A single phenylalanine, the only one in the chain, sits among arginines and glutamates at the site of interest, near a proline-rich loop between two strands. The target is an HxlR family DNA-binding transcriptional regulator from Actinomycetes, possibly just one domain of it, and the binder is a 79-residue minibinder. Nothing here was measured at the bench: every structure and every effect on binding is a model's prediction.

The target: MKVRTRLTHCAVEAAMQVVTGKWKVHILWALSPRPRRFGELRRLLPGVSEKVLIDQLRELMTDEIVHRDSQPGPVPHVEYSLTARGAALNEALRPLGAWGREHL

The starting design: GLSPEQRRAFDRIRRRIAPKSPEVLAAFERFVAAVEDPGASEEEVADANGRLEMLLFAHGLPELYDEVEELVRSIAADR

The predicted pose of the binder on its target:
Amino acid sequence: MKVRTRLTHCAVEAAMQVVTGKWKVHILWALSPRPRRFGELRRLLPGVSEKVLIDQLRELMTDEIVHRDSQPGPVPHVEYSLTARGAALNEALRPLGAWGREHL
Amino acid sequence: GLSPEQRRAFDRIRRRIAPKSPEVLAAFERFVAAVEDPGASEEEVADANGRLEMLLFAHGLPELYDEVEELVRSIAADR
Repeated sequence: MKVRTRLTHCAVEAAMQVVTGKWKVHILWALSPRPRRFGELRRLLPGVSEKVLIDQLRELMTDEIVHRDSQPGPVPHVEYSLTARGAALNEALRPLGAWGREHL
Repeated sequence: GLSPEQRRAFDRIRRRIAPKSPEVLAAFERFVAAVEDPGASEEEVADANGRLEMLLFAHGLPELYDEVEELVRSIAADR
């Protein structure tokens, strides 16, 4: 069952709630090029604590923005990746970033 | 069972982890057990692997992960 859906009055507010949190947009950026293991994400996000990163990833997975995939092999391991929904969210955030660079 | 060489590596790593964190020790033992268990699914092994990686980073011991990977690759090759 997903984490409790927040009450919203418009679609923009609902979308912003998905990326609420200091690190979620940075995680989306780090996962944009390719899937990554936890240690790689931690190194790409200096200043984030391991606990915060774990919590932020969990929330993004609950919202189906990030997927946690087991990778096969002699010793299977885990990678994190953007879902199609997460990739679409990144694309939607791009013009918002441009607006921010221009006006803030 | 582990071979004598694998047992020595397991015990060496365990001795380095045990005084620092019981949580990391439990995660290490669970991961090795999952690799040894022919009934464990790939997902179960991957989950144990990922948890140990996270805990080693959180406790300032990321360098031990390479040694753990070497041990479990050896165990997996015997299966």

The binder's third helix makes most of the starting interface, running from the target's P72–P76 loop past R68 to F38 and E50. Its second and fourth helices touch the target's V75, and the fourth also reaches R37. Each trial makes one or more swaps in the working design, the best so far, and is judged against it.

## Trial 1: Position 46

Would we expect A46S to bind less well than the starting design? Yes, far weaker binding is predicted. The binder's A46, on helix 3, nestles against the target's S70, P76 and H77. Serine leaves no reliable pose, which suggests that this snug spot has little room for a hydroxyl.

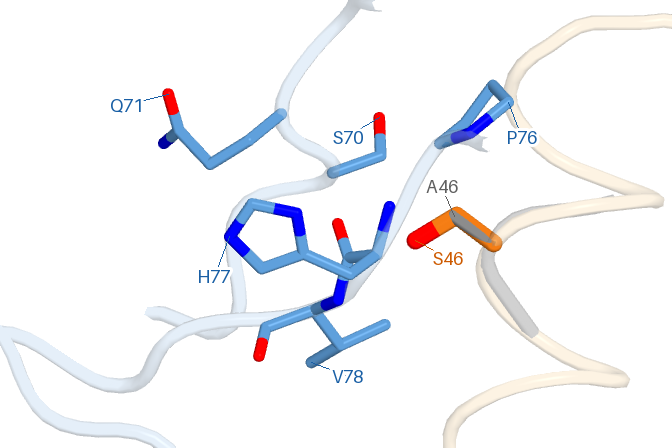
A46S laid onto the earlier pose near target S70, P76 and H77, with the old side chain gray, the new one orange and target residues blue. Dashes in these pictures mark polar contacts in a single prediction; the text goes by what most predictions agree on, which may be fewer bonds.

## Trial 2: Along helix 3

Does E42R/M54F/F57Y/A58I weaken or strengthen predicted binding? It weakens it. In the working design, position 42 meets the target's P72 and P76, 54 meets its F38 and I54, 57 its G39 and 58 its E50. The variant cannot be placed with confidence. All four side chains grow, so crowding is plausible, but no single swap can be blamed.

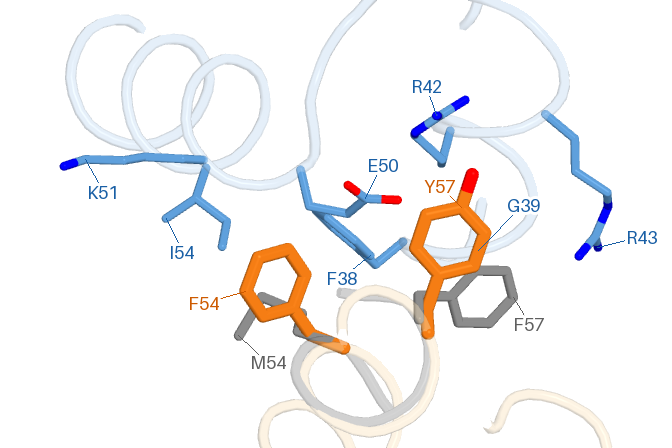
M54F and F57Y laid onto the earlier pose near target F38, G39 and I54.

## Trial 3: Position 50

Is G50Q likely to harm binding? No, it is predicted to help. The binder's G50, on helix 3, has no lasting contact. Glutamine reaches the target's F38, V78 and Y80 and hydrogen bonds to R68 and Y80, apparently filling a vacancy with an amide suited to its polar rim. The binder's M54 also gains the target's E50, while its N49 loses H77. G50Q is carried forward.

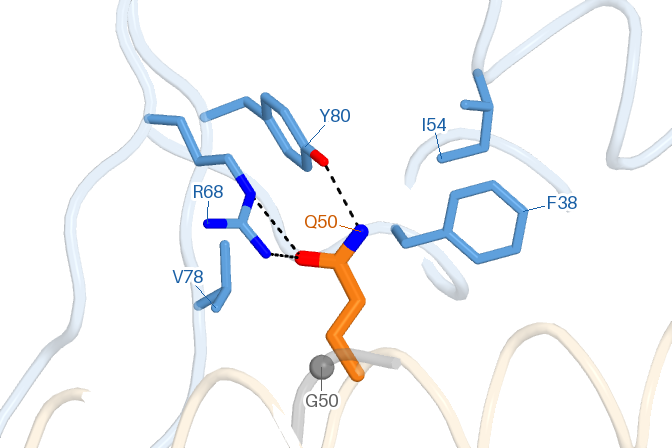
G50Q with target F38, R68, V78 and Y80.

## Trial 4: Position 42

Should E42N bind less well than the working design? Yes, the model expects much weaker binding. The binder's E42 lies against the target's P72 and P76, and with asparagine there is no dependable pose. The shorter side chain may offer too little surface to those proline rings.

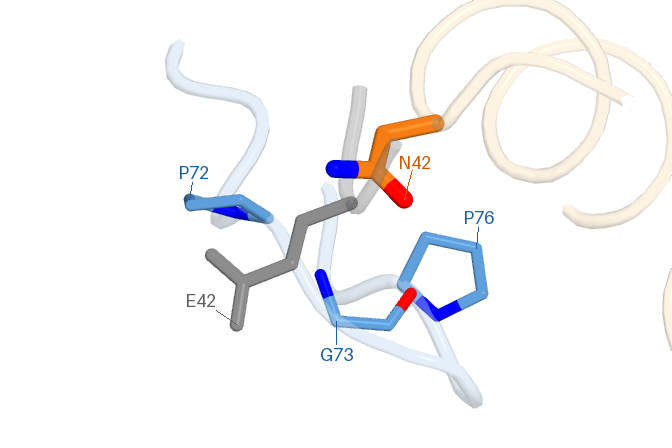
E42N with target P72, G73 and P76.

## Trial 5: Position 42 again

Does E42Y loosen or tighten the modelled binding? It tightens it. Tyrosine keeps glutamate's contacts with the target's P72 and P76 and adds S70 and Q71, while the binder's E43 now meets S70 too. Aromatic rings often stack well on prolines, a likely reason this one suits the loop. E42Y joins the working design.

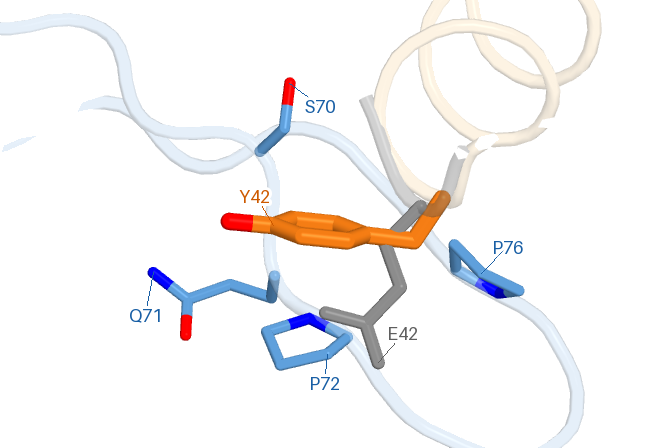
E42Y with target S70, Q71, P72 and P76.

## Trial 6: Helices 3 and 4

Is M54I/A58G/Y65W/V72T likely to be harmful? No, the prediction is better binding, and all four swaps are kept. On helix 3, isoleucine takes over methionine's packing against the target's F38 and I54 and also touches E50, which G58 now only grazes. On helix 4, W65 gives up tyrosine's hydrogen bond to the target's R37 and just brushes it, while T72 stays on V75.

Elsewhere, the binder's N49 gains a hydrogen bond to R37 and its Q50 loses F38. The credit belongs to the set as a whole.

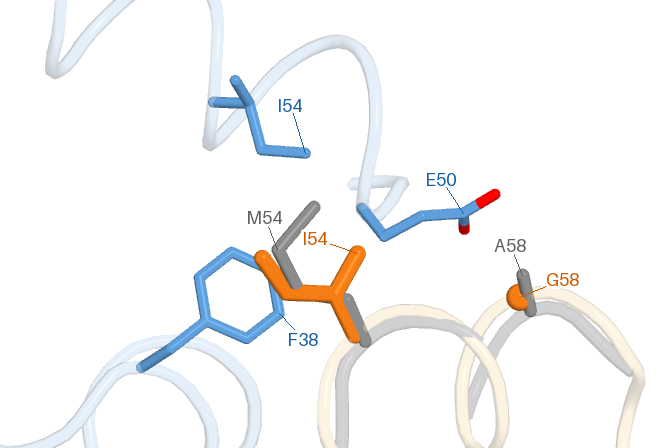
M54I and A58G with target F38, E50 and I54.

## Trial 7: Back to position 42

Would we expect Y42E to bind less well? Yes, weaker binding is predicted. Glutamate holds the target's P72 and P76 but lets go of S70 and Q71, and the binder's E43 loses S70. This mirrors trial 5 and supports the idea that broad coverage of the loop matters.

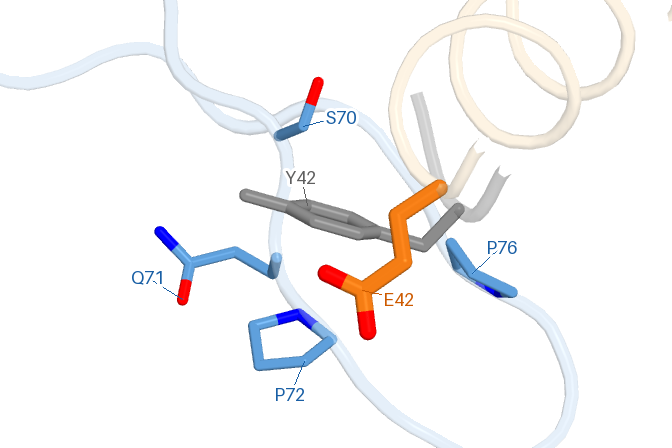
Y42E with target S70, Q71, P72 and P76.

## Trial 8: Position 54

Does I54Y weaken or strengthen binding? It weakens it sharply in the model. The binder's isoleucine fits against the target's F38, E50 and I54, whereas the tyrosine variant has no trustworthy pose. A long, rigid ring with a polar tip is probably too much for this mostly hydrophobic patch.

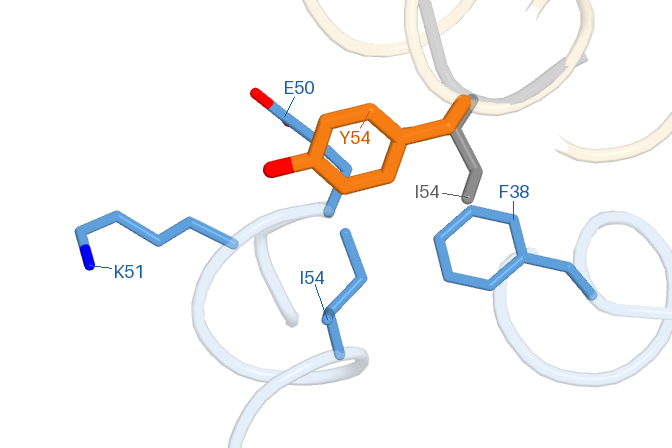
I54Y laid onto the earlier pose near target F38, E50 and I54.

## Trial 9: Positions 45, 47, 53 and 54

Is V45G/D47E/E53L/I54V likely to hurt? Yes, predicted binding falls steeply. In the working design, V45 rests on the target's P76, D47 pairs with R68, E53 pairs with R37 and hydrogen bonds to the G39 backbone, and position 54 covers the F38 patch. With all four changed, no convincing pose remains, and this trial cannot separate their effects.

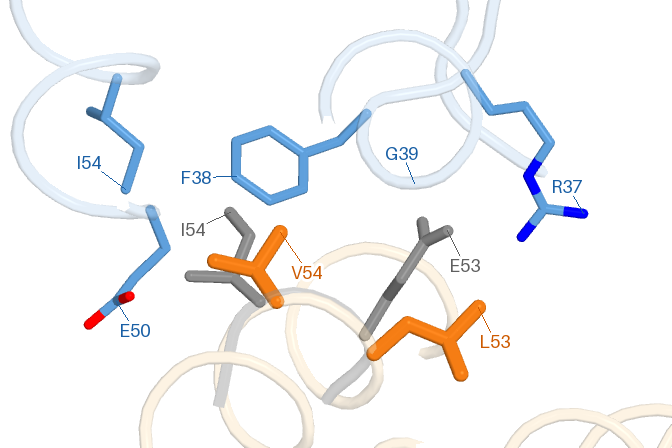
I54V and E53L laid onto the earlier pose near target R37, F38, G39 and I54.

## Trial 10: Positions 45, 53, 54 and 58

Should V45E/E53D/I54A/G58M bind less well than the working design? Yes, far less well by prediction, with no reliable pose. The set puts a charge beside the target's P76, shortens the acid that reaches R37 and G39, shrinks the side chain on F38 and adds bulk where glycine skims E50. Any of these could contribute.

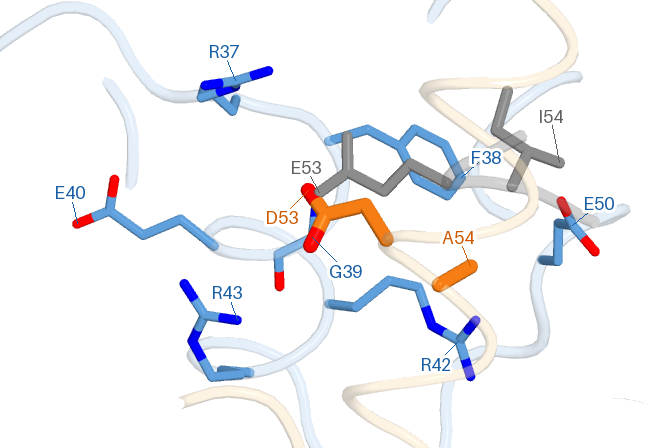
E53D and I54A with target R37, F38, G39 and E50.

## Trial 11: Position 54 again

Does I54V alone lower or raise predicted affinity? It lowers it. Valine, one carbon smaller, still touches the target's F38 and E50 but no longer reaches the target's I54. New contacts appear, from the binder's E53 to F38 and from its F57 and D66 to R43, yet they do not compensate. Taken with trial 8, this suggests a narrow range of suitable sizes.

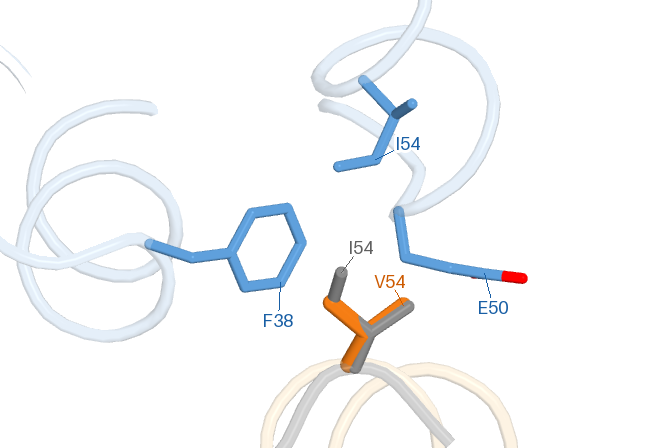
I54V with target F38, E50 and I54.

## Trial 12: Position 53

Is E53L likely to harm binding? Yes, the computed loss is large. The binder's glutamate makes a salt bridge with the target's R37 and a hydrogen bond to the backbone of G39. Leucine can make neither, which probably explains why no firm pose emerges. This swap alone could account for trial 9, though its companions may have added to the loss.

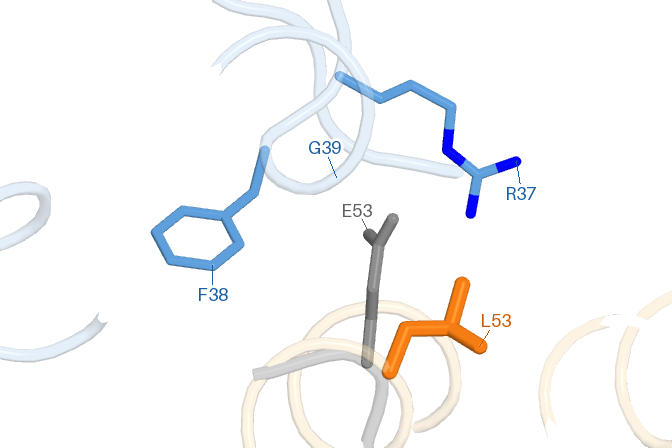
E53L laid onto the earlier pose near target R37, F38 and G39.

## Trial 13: Position 65

Would we expect W65Q to bind less well? Yes, much weaker binding is predicted. Both side chains only brush the target's R37, and the one other change is a new contact from the binder's E53 to F38, so the contacts do not explain the drop. The large ring may help hold the binder's own helices in place, but that is a guess.

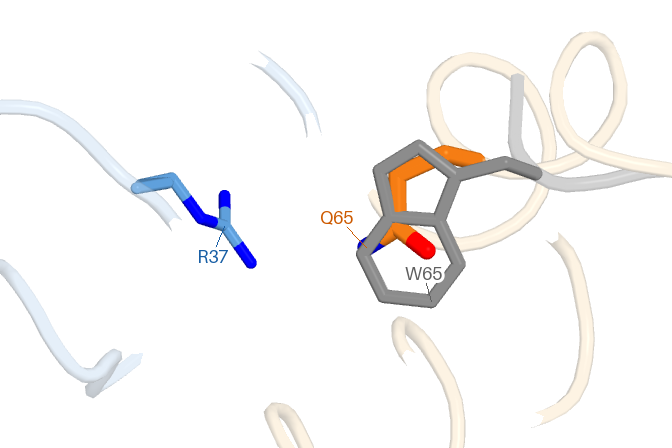
W65Q with target R37.

## Trial 14: Position 43

Does E43D weaken or strengthen the modelled binding? It weakens it. The binder's E43, on helix 3, leans on the target's S70. Aspartate hydrogen bonds to that serine instead, and the neighbouring binder residue Y42 loses the target's Q71. The new bond seems not to repay the lost packing.

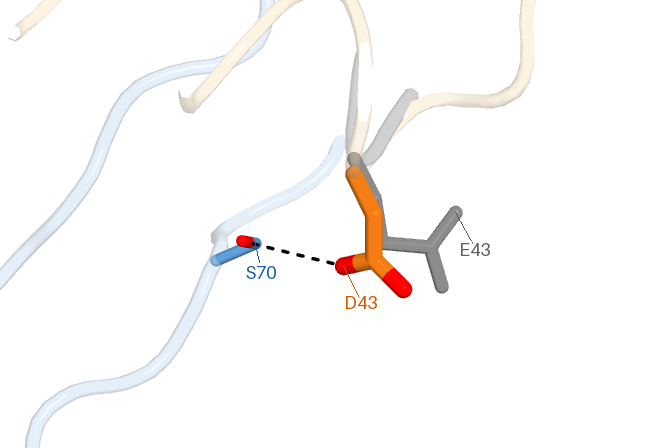
E43D with target S70.

## Trial 15: Helices 1 and 3

Is E5R/P19A/V45T likely to be harmful? No, it is predicted to be beneficial, and all three swaps go forward. Positions 5 and 19, on helix 1, make no lasting target contact before or after, and T45 sits on the target's P76 as valine did. Further along, the binder's E53 gains F38, its F57 gains R43 and its D66 forms a salt bridge with R43.

Those same contacts appeared in trial 11, where predicted binding fell, so they are an incomplete explanation. Replacing a proline may steady helix 1, but none of the three swaps is isolated.

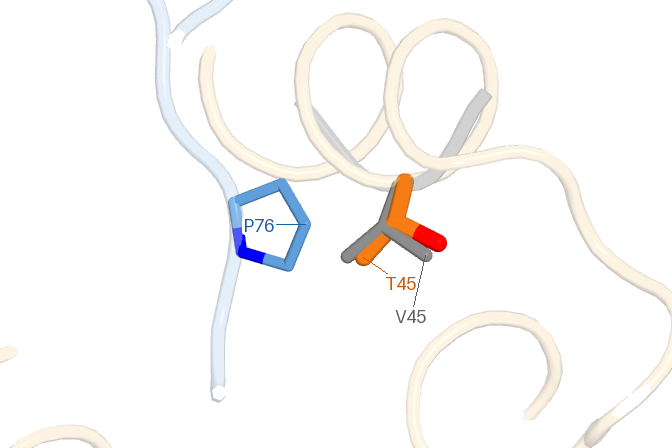
V45T with target P76.

## Trial 16: Position 47

Should D47E bind less well than the working design? No, comparable binding is expected. Either acid on the binder's helix 3 forms a salt bridge with the target's R68, whose flexible side chain can presumably absorb the difference in length. The working design keeps D47.

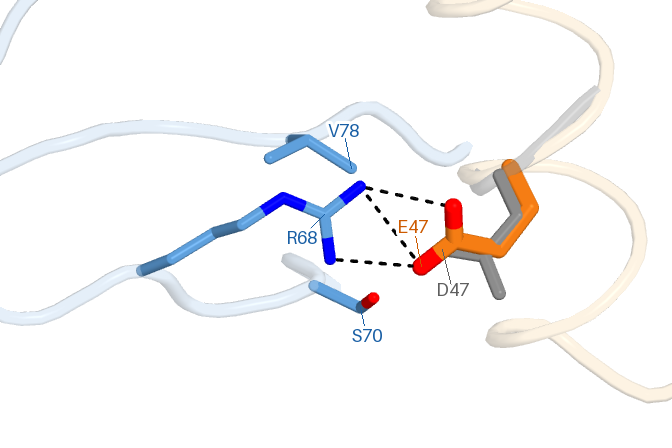
D47E with target R68, S70 and V78.

## Trial 17: Position 57

Does F57H weaken or strengthen predicted binding? It weakens it. The binder's F57, on helix 3, spreads across the target's G39, R42 and R43, while histidine touches only R42 and E50. The binder also loses E53's contact with F38, D66's salt bridge with R43 and I75's contact with V75. The smaller, more polar ring appears to cover this surface less well.

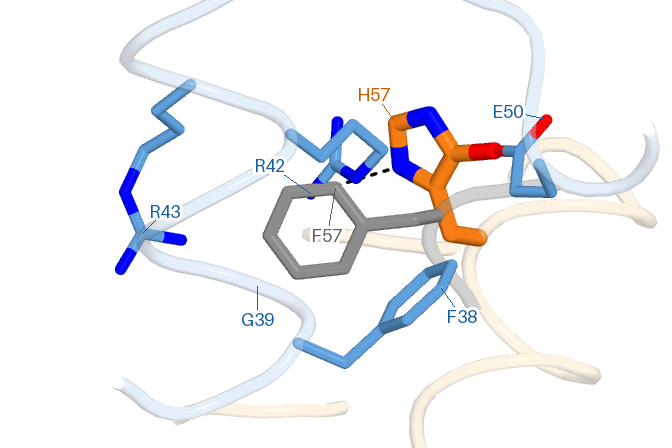
F57H with target G39, R42, R43 and E50.

## What the target wants

The best design comes from trial 15 and carries E5R/P19A/E42Y/V45T/G50Q/M54I/A58G/Y65W/V72T. Its modelled interface is confident, and it is predicted to bind far better than the start.

The final design: GLSPRQRRAFDRIRRRIAAKSPEVLAAFERFVAAVEDPGASYEETADANQRLEILLFGHGLPELWDEVEELTRSIAADR

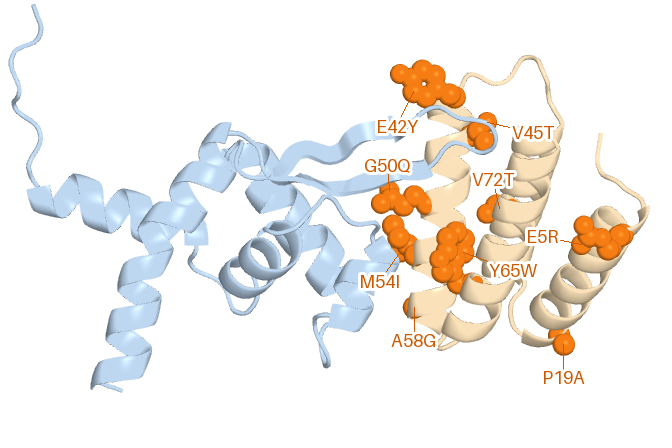
The whole final complex, with the target pale blue, the binder pale orange and side chains that differ from the start as orange spheres.

The predictions favor a binder whose third helix carries the interface. Against the target's proline loop, they favor tyrosine at binder position 42, glutamate at 43 and alanine at 46, with valine or threonine at 45. Beside the target's R68, either acid serves at 47, and glutamine at 50 bridges R68 and Y80. Around the target's F38 and G39, they favor glutamate at 53, isoleucine at 54 and phenylalanine at 57.

Helix 4 supports this with acids at 66 and 69, facing the target's R43 and R37, and with packing against P74 and V75. Tryptophan at binder position 65 is strongly preferred to glutamine despite its slight contact.

The predictions disfavor shorter side chains at binder positions 42 and 43, a hydroxyl at 46, leucine at 53, histidine at 57, and either the bulkier tyrosine or the smaller valine at 54.